The target is a phage head-tail adapter protein from Lachnospiraceae.

Target sequence: MARKKQKSYSDGIAELYRKKDPESNVKSLDDLEYLGFLYYTEKSNRQQDVEFAQQLGTTLSLKIATPDDGNMDSSRNVVIGDTIYAIIYIDRSRAEQELYFYLEEVRKIE

Starting nanobody, numbered sequentially along the chain: QVQLVETGGGLVQAGGSLRLSCAASGNTSGIRYTGWYRQAPGKQRELVAAIDTNGDTEYADSVQGRFTISRDNAKNAVYLQMNSLTPEDTAVYFCNAISRDRSGSGLVGRYWGQGTQVTVSS

A model of the two together, with the target as the first chain:
Amino acid sequence: MARKKQKSYSDGIAELYRKKDPESNVKSLDDLEYLGFLYYTEKSNRQQDVEFAQQLGTTLSLKIATPDDGNMDSSRNVVIGDTIYAIIYIDRSRAEQELYFYLEEVRKIE
Amino acid sequence: QVQLVETGGGLVQAGGSLRLSCAASGNTSGIRYTGWYRQAPGKQRELVAAIDTNGDTEYADSVQGRFTISRDNAKNAVYLQMNSLTPEDTAVYFCNAISRDRSGSGLVGRYWGQGTQVTVSS
Repeated sequence: MARKKQKSYSDGIAELYRKKDPESNVKSLDDLEYLGFLYYTEKSNRQQDVEFAQQLGTTLSLKIATPDDGNMDSSRNVVIGDTIYAIIYIDRSRAEQELYFYLEEVRKIE
Repeated sequence: QVQLVETGGGLVQAGGSLRLSCAASGNTSGIRYTGWYRQAPGKQRELVAAIDTNGDTEYADSVQGRFTISRDNAKNAVYLQMNSLTPEDTAVYFCNAISRDRSGSGLVGRYWGQGTQVTVSS
């Protein structure tokens, strides 16, 4: 790619949802309310990323980058394709104007 | 099933404009969002712009401010207005729609058009 500063979020669209009942486990998409979407690109999990998730008592399934829309609400769920993810952590890079979502798979949509 | 038909591609001089259209037909009630991808020779297909059922839009950085995605609900159509075109915009442009099953399962359906060539000459 010739342009050094251009960011590409080419892997797809990540949908953002909130839980209808924040005290209940998410069993299906019916437990969630659609809020909107973001373009994303998948990022490689570095060893420090895996260790960070383990320190929080979770398992890192997927790391994605998105444009920074200002929303840092980690209580939401992310849905990509047929997989529902919980947000472990959202890291903001103000310099790059990006968000990094650290995601743990909750379940597949069947 | 959803069918997507792209129109509006062609040859245009640098600095020029084109408007792409994506018309959806078939079972369109479940479409969550529609967008445009492009693929230049030797490169990976990339997202260009998308619009969801709420009217929220997203753009690739490379086209922000030059391209505008819009929706005409009466025609089940989504448009991409491309202004200030450069040779780097040369690519096959694909319309893409993502739907979800309304039966409660939420299974994703992904639909693609055939693509339309956009060529920007210097």

Every structure and outcome here is a computed prediction, and none has been tested experimentally.

## Variant 1

We begin in the binder's CDR1 with R32L, and predicted binding is reduced. The arginine forms a salt bridge with target E15, hydrogen bonds to Y17 and rests against Y34. Leucine can make neither polar contact, and the variant has no reliable pose, so the starting design may depend on them.

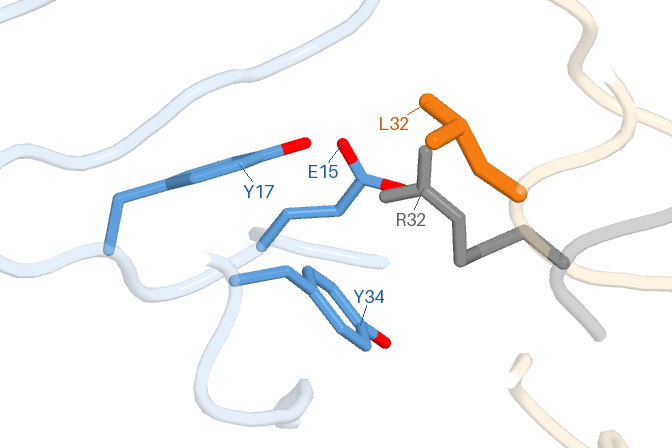
R32L beside target E15, Y17 and Y34, with the old side chain gray, the new one orange and target residues blue. Only one of the repeated predictions is pictured each time, with dashes for its possible hydrogen bonds; a bond that most other predictions lack is treated as absent in the text.

## Variant 2

D52Q+G106I, in CDR2 and CDR3, is predicted to be damaging. Binder D52 hydrogen bonds to target Y34 and lies against F37, while binder G106 only grazes target L29, D82 and I109. Both replacements are larger, but without a dependable pose we cannot tell from this pair which matters.

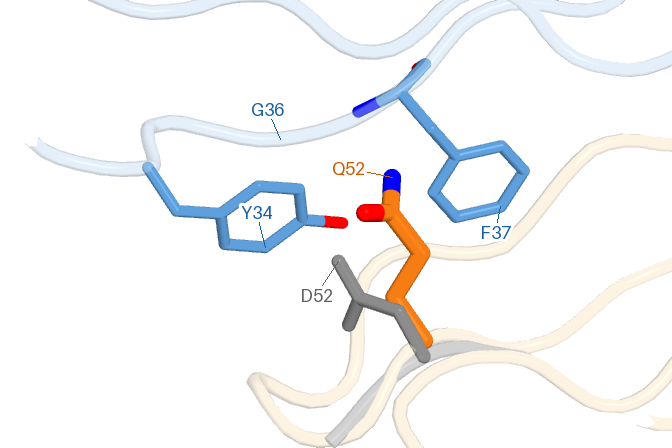
D52Q, laid onto the earlier pose, with target Y34, G36 and F37.

## Variant 3

With G104W in CDR3, predicted binding is reduced. The glycine just brushes D30, in a target helix, and the tryptophan variant cannot be placed with confidence. The large ring may not fit, or the loop may need glycine's flexibility.

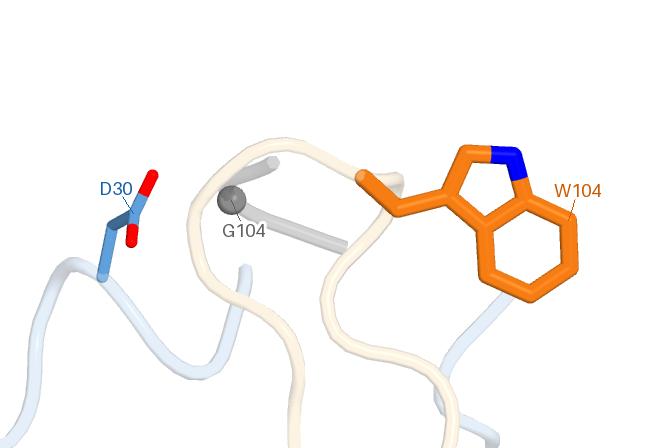
G104W, laid onto the earlier pose, with target D30.

## Variant 4

Back in CDR2, D52T is predicted to be damaging. Threonine can hydrogen bond, but it is neutral and branches close to the backbone, and no convincing pose emerges. Perhaps the contacts with target Y34 and F37 need the geometry of aspartate's carboxylate.

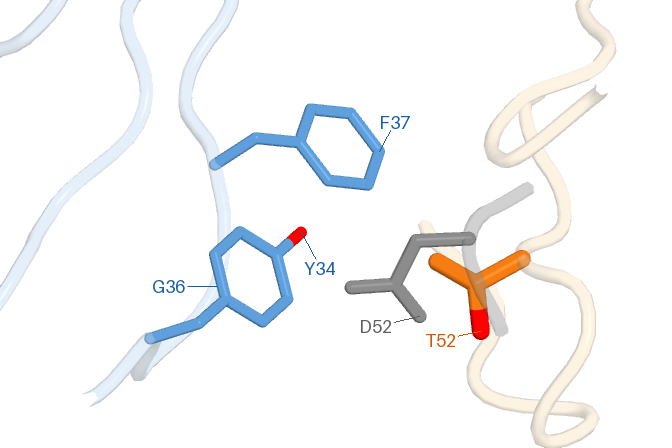
D52T with target Y34, G36 and F37.

## Variant 5

Now we take G106I alone, and predicted binding is reduced. The pose is again uncertain, so this mutation is disruptive even without D52Q. Target L29 and I109 offer hydrophobic surface nearby, but a branched side chain may crowd them or distort CDR3.

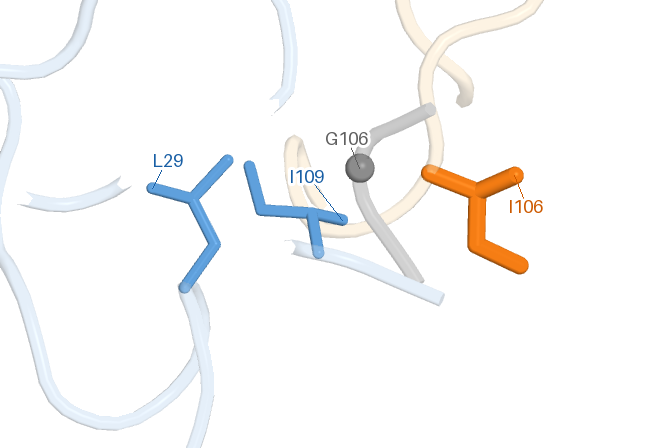
G106I, laid onto the earlier pose, with target L29 and I109.

## Variant 6

Y33V, in CDR1, is predicted to be highly advantageous. The tyrosine lies against target I13 and E15 and hydrogen bonds to the latter. Valine gives up E15, keeps I13 and adds F37, while binder I98 now reaches target I13 too.

A compact nonpolar side chain plausibly lets the binder settle more snugly onto these hydrophobic strand residues, which would outweigh the lost hydrogen bond. This variant becomes the incumbent, the design we build on and compare against.

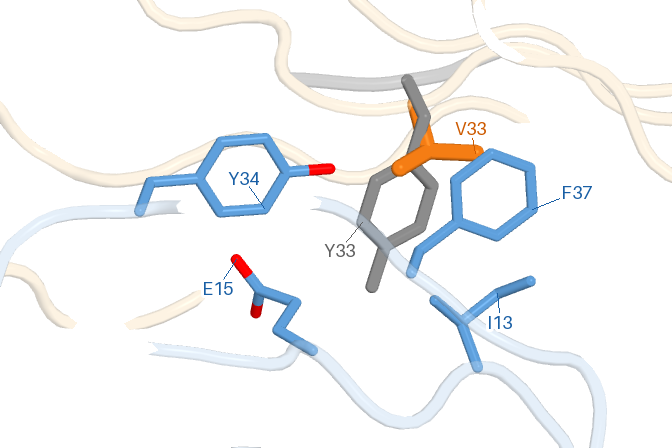
Y33V with target I13, E15, Y34 and F37.

## Variant 7

We revisit R32L with V33 in place, and predicted binding is reduced. This time we can see a pose: leucine sits against target E15 and Y34, but the salt bridge to E15 and hydrogen bond to Y17 are gone. Nonpolar contact alone apparently does not repay that loss.

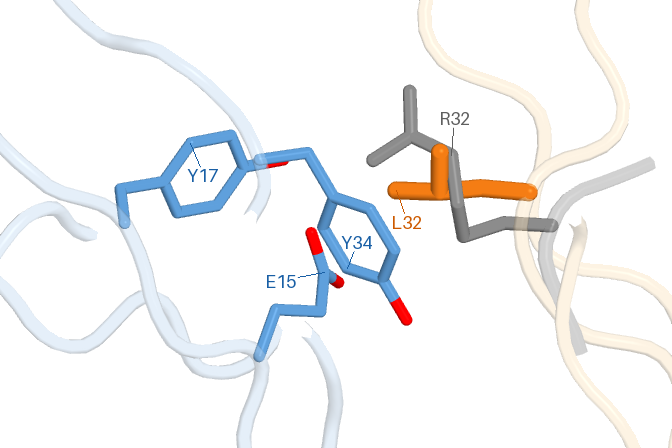
R32L with target E15, Y17 and Y34.

## Variant 8

E58M, in CDR2, leaves predicted binding essentially unchanged. Methionine lies along target F37 and Y39 as glutamate does, suggesting that the charge matters little. Nearby, binder A49 and A50 lose their backbone hydrogen bonds to target Y39, A50 shifts its packing from Y39 to I13, and binder L47 gains a backbone hydrogen bond with target S10. The incumbent stays.

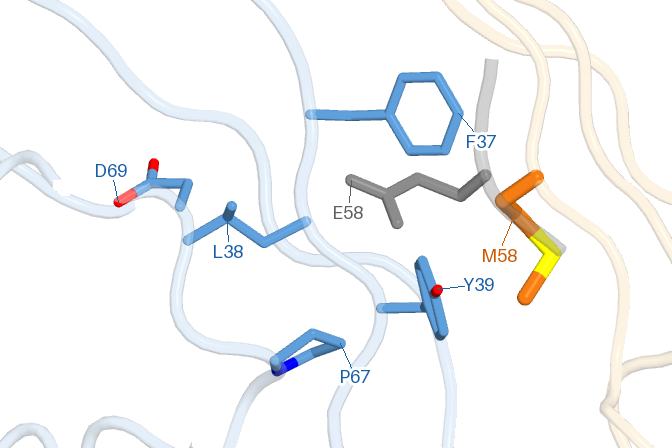
E58M with target F37, L38, Y39, P67 and D69.

## Variant 9

In CDR3, V108P is predicted to be tolerated. Valine touches target G81 and D82, with a backbone hydrogen bond to D82. Proline, which has no backbone NH, leans on target I109 instead, and binder R32 loses its hydrogen bond to target Y17. The exchange looks roughly even, and we keep valine.

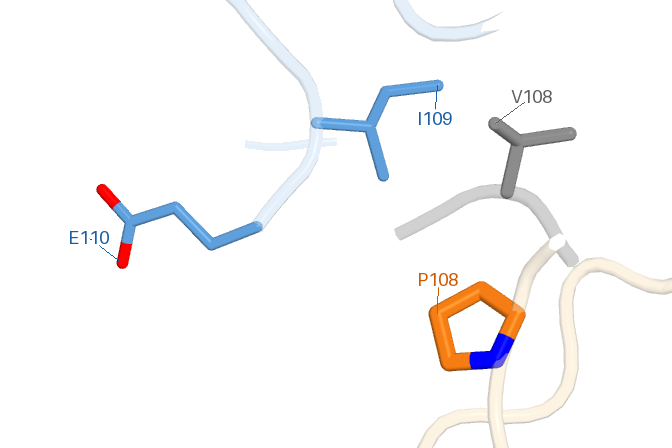
V108P with target I109 and E110, the old binder laid onto the new pose.

## Variant 10

E58K reverses a charge, yet predicted binding is about the same. Lysine keeps the contacts with target F37 and Y39, and adds L38 and a backbone hydrogen bond to Y39, while binder V108 slips off target G81. The aromatic rings seem to accept the carbon stretch of a side chain, whatever sits at its tip. E58 remains.

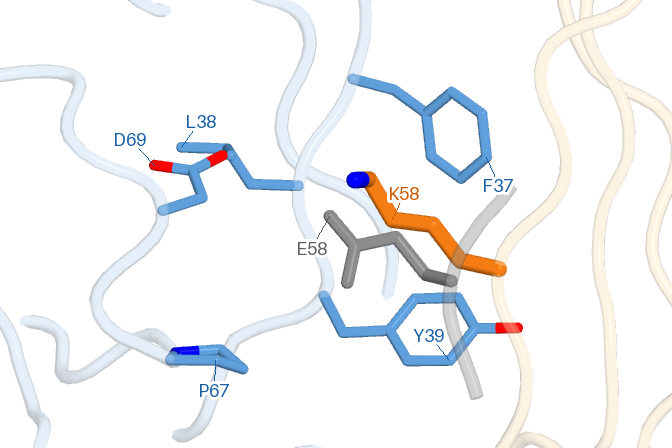
E58K with target F37, L38, Y39, P67 and D69.

## Variant 11

The CDR3 mutation L107K is predicted to be tolerated. Both residues contact target D82, I109 and E110, and lysine adds a salt bridge with D82. Why no benefit? One possibility is that the ion pair barely repays the cost of stripping water from its charges. We leave it behind.

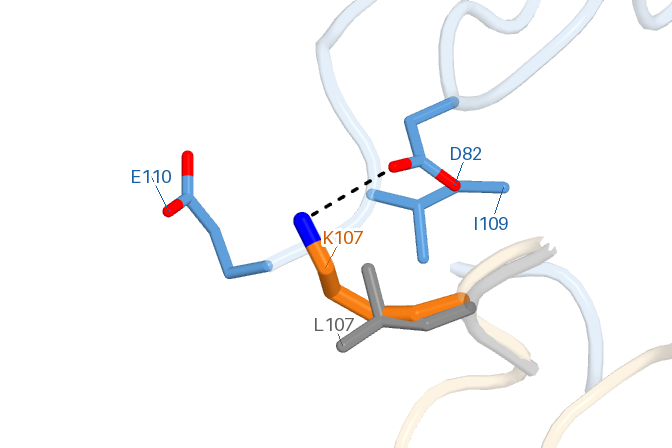
L107K with target D82, I109 and E110.

## Variant 12

For R32L+D56N, spanning CDR1 and CDR2, predicted binding is improved. L32 again trades arginine's polar contacts for packing against target E15 and Y34. Binder D56 hardly reaches target L35 and F37, whereas N56 hydrogen bonds to the backbone of L35.

Variant 7 differs from this one only at position 56, so D56N makes the difference when L32 is present. A likely reason is that asparagine's amide can donate a hydrogen bond, which a carboxylate cannot, and brings no charge to this nonpolar patch. Both mutations enter the incumbent, although we have no evidence that leucine itself helps.

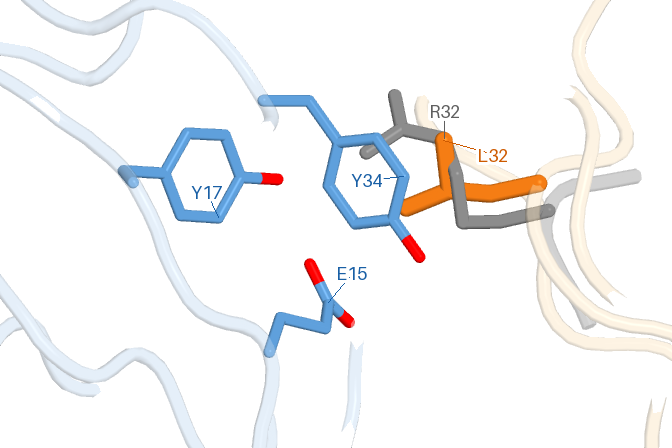
R32L with target E15, Y17 and Y34.

## Variant 13

V33Y+I51L is predicted to be severely damaging. Binder V33 nestles against target I13 and F37, while I51, in CDR2, scarcely meets F37. The variant has no trustworthy pose. Restoring the bulky tyrosine is the natural suspect, given variant 6, but we cannot separate its effect from that of I51L.

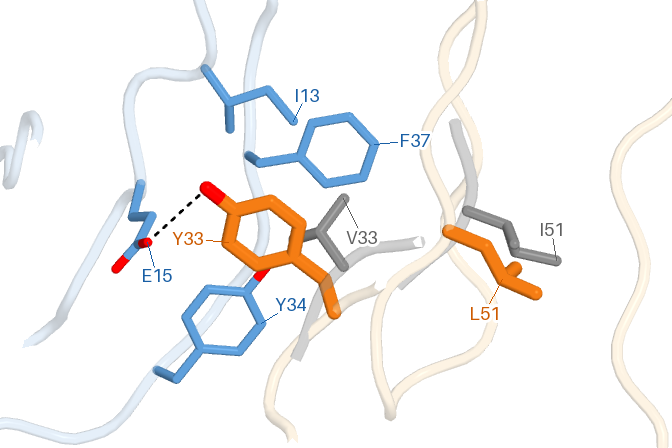
V33Y+I51L with target I13, E15, Y34 and F37.

## Variant 14

I98Y, in CDR3, is predicted to be advantageous. Isoleucine touches only target I13. Tyrosine keeps that contact, extends to E15 and hydrogen bonds to it, so its ring and hydroxyl seem well matched to a hydrophobic residue beside an acidic one.

Binder Y37, in the framework, also gains a hydrogen bond to target Y39, and binder R100 now packs against target E15. In exchange, R100 loses a salt bridge with target D82, and hydrogen bonds disappear between binder A50 and target Y39, and between binder S105 and target E110. Y98 joins the incumbent.

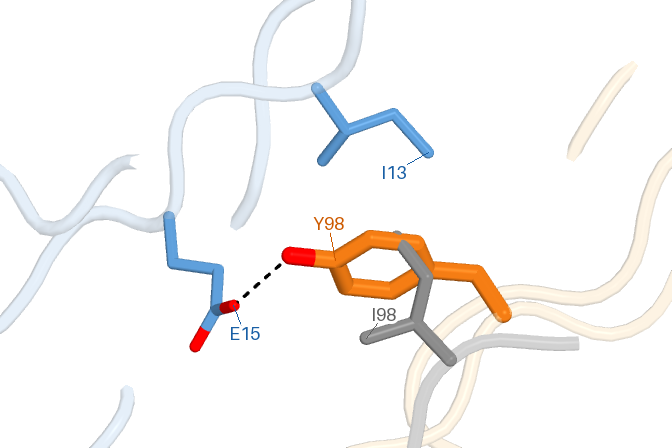
I98Y with target I13 and E15.

## Variant 15

With Y98R, predicted binding is sharply reduced. Arginine makes a salt bridge with target E15 and a hydrogen bond to the G81 backbone, but abandons I13. The pose shifts: binder L47 moves onto target G12 and I13, binder L32 leaves E15 for Y17, and both the V33 contact with target I13 and the bond from binder Y37 to target Y39 are lost.

Isoleucine and tyrosine both cover target I13, and I infer that this helps hold the binder in register.

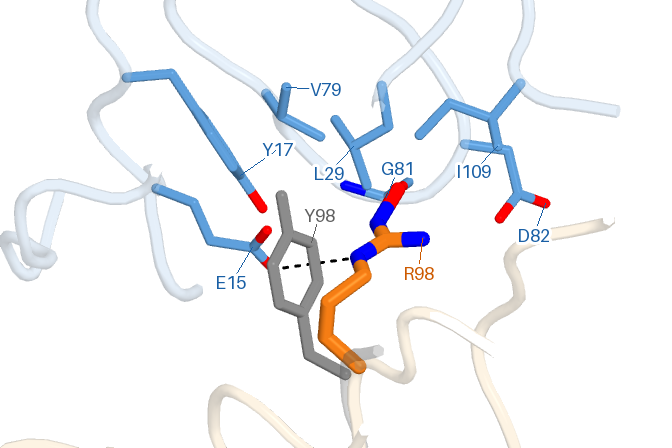
Y98R with target E15, Y17, L29, V79, G81, D82 and I109, the old binder laid onto the new pose.

## Variant 16

In CDR1, V33P is predicted to be very damaging. Valine's contacts with target I13 and F37 give way to an uncertain pose. Proline is also small and nonpolar, but it constrains the backbone and removes an NH, so this position probably needs a suitable backbone shape as well as a compact side chain.

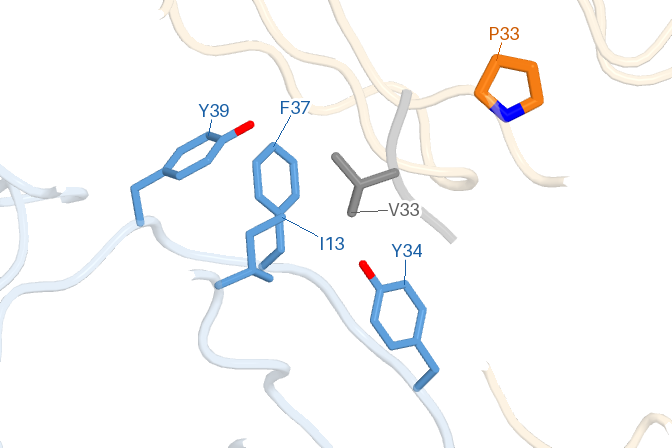
V33P, laid onto the earlier pose, with target I13, Y34, F37 and Y39.

## Variant 17

Predicted binding is greatly reduced by R100G in CDR3. The arginine lies against target E15, forms a salt bridge with it and hydrogen bonds to the G81 backbone. Glycine is left only skimming E15.

Binder R102 takes over both polar contacts and touches target I109, while binder N56 comes away from target F37. The same bonds made from another position apparently do not substitute, perhaps because the loop must rearrange to supply them.

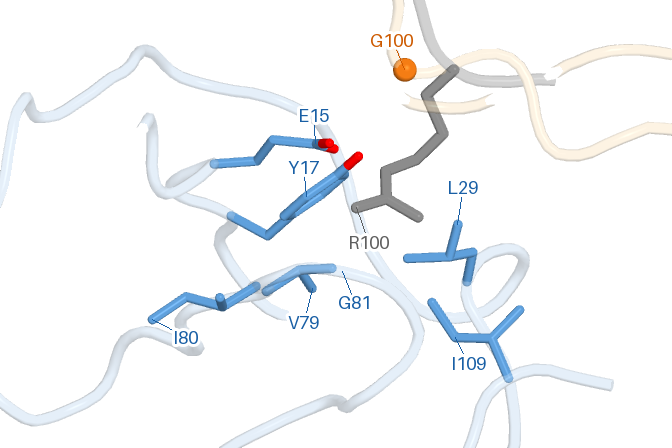
R100G with target E15, Y17, L29, V79, I80, G81 and I109.

## Variant 18

E58F+V108P, in CDR2 and CDR3, leaves predicted binding more or less unchanged. F58 covers target F37 and Y39, as glutamate does. P108 settles against target G81, which V108 now only grazes, and binder L107 gains contact with target G81 and D82. Binder Y37, however, loses its hydrogen bond to target Y39. Both positions again look permissive, and we keep neither mutation.

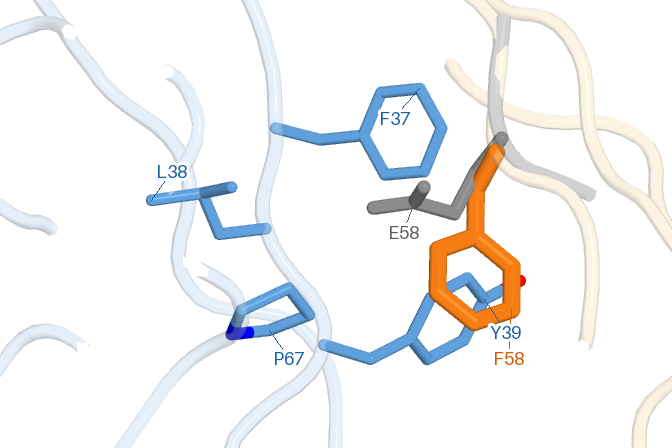
E58F with target F37, L38, Y39 and P67.

## Variant 19

T53V, in CDR2, is predicted to be tolerated. Replacing a hydroxyl with a methyl turns a glancing contact with target Y34 into closer packing, and binder R100 picks up target L29. These additions may be too small to matter, and the incumbent stands.

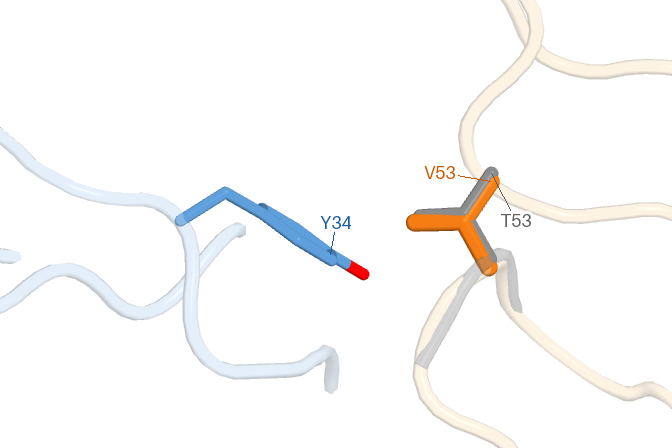
T53V with target Y34.

## What this target wants

The best design is variant 14, carrying R32L+Y33V+D56N+I98Y. Its modelled interface is confident, and predicted binding is greatly improved over the start.

Final sequence: QVQLVETGGGLVQAGGSLRLSCAASGNTSGILVTGWYRQAPGKQRELVAAIDTNGNTEYADSVQGRFTISRDNAKNAVYLQMNSLTPEDTAVYFCNAYSRDRSGSGLVGRYWGQGTQVTVSS

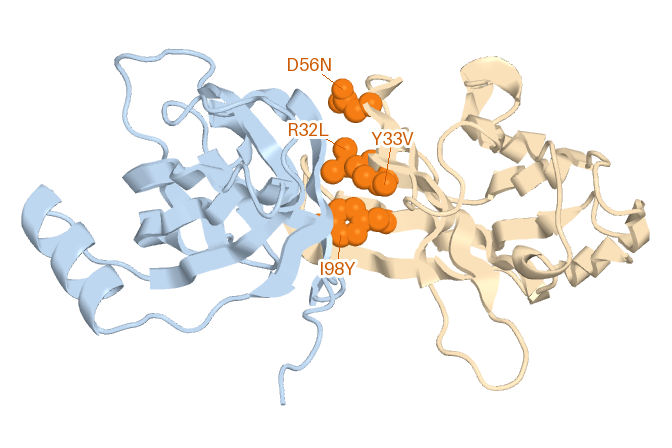
The final complex, with the target pale blue, the binder pale orange and side chains that differ from the start as orange spheres.

The predictions favor close cover of the target's hydrophobic strand residues I13 and F37, with well-placed polar contacts around them. Binder position 33 does best with compact valine. Position 98 favors tyrosine, which covers target I13 while hydrogen bonding to E15, and position 100 favors arginine, linking target E15 to the G81 backbone.

In CDR2, the predictions favor keeping D52 beside target Y34 and placing a neutral amide at 56 to meet the target's L35 backbone. Binder N54 also bonds to the backbone of target Y34 and L35, and binder Y37, L47 and A50 surround target Y39, though none of these was varied. Leucine at binder position 32 is supported only together with N56. Positions 53, 58, 107 and 108 accept the substitutions tried, without a clear predicted gain.

The predictions argue against tyrosine or proline at binder position 33, arginine at 98, threonine at 52 and removing the side chain at 100. Bulk at glycines 104 and 106 is also disfavored, at least in the starting design. Above all, they favor preserving the fit over target I13 and F37 rather than trading it for another salt bridge.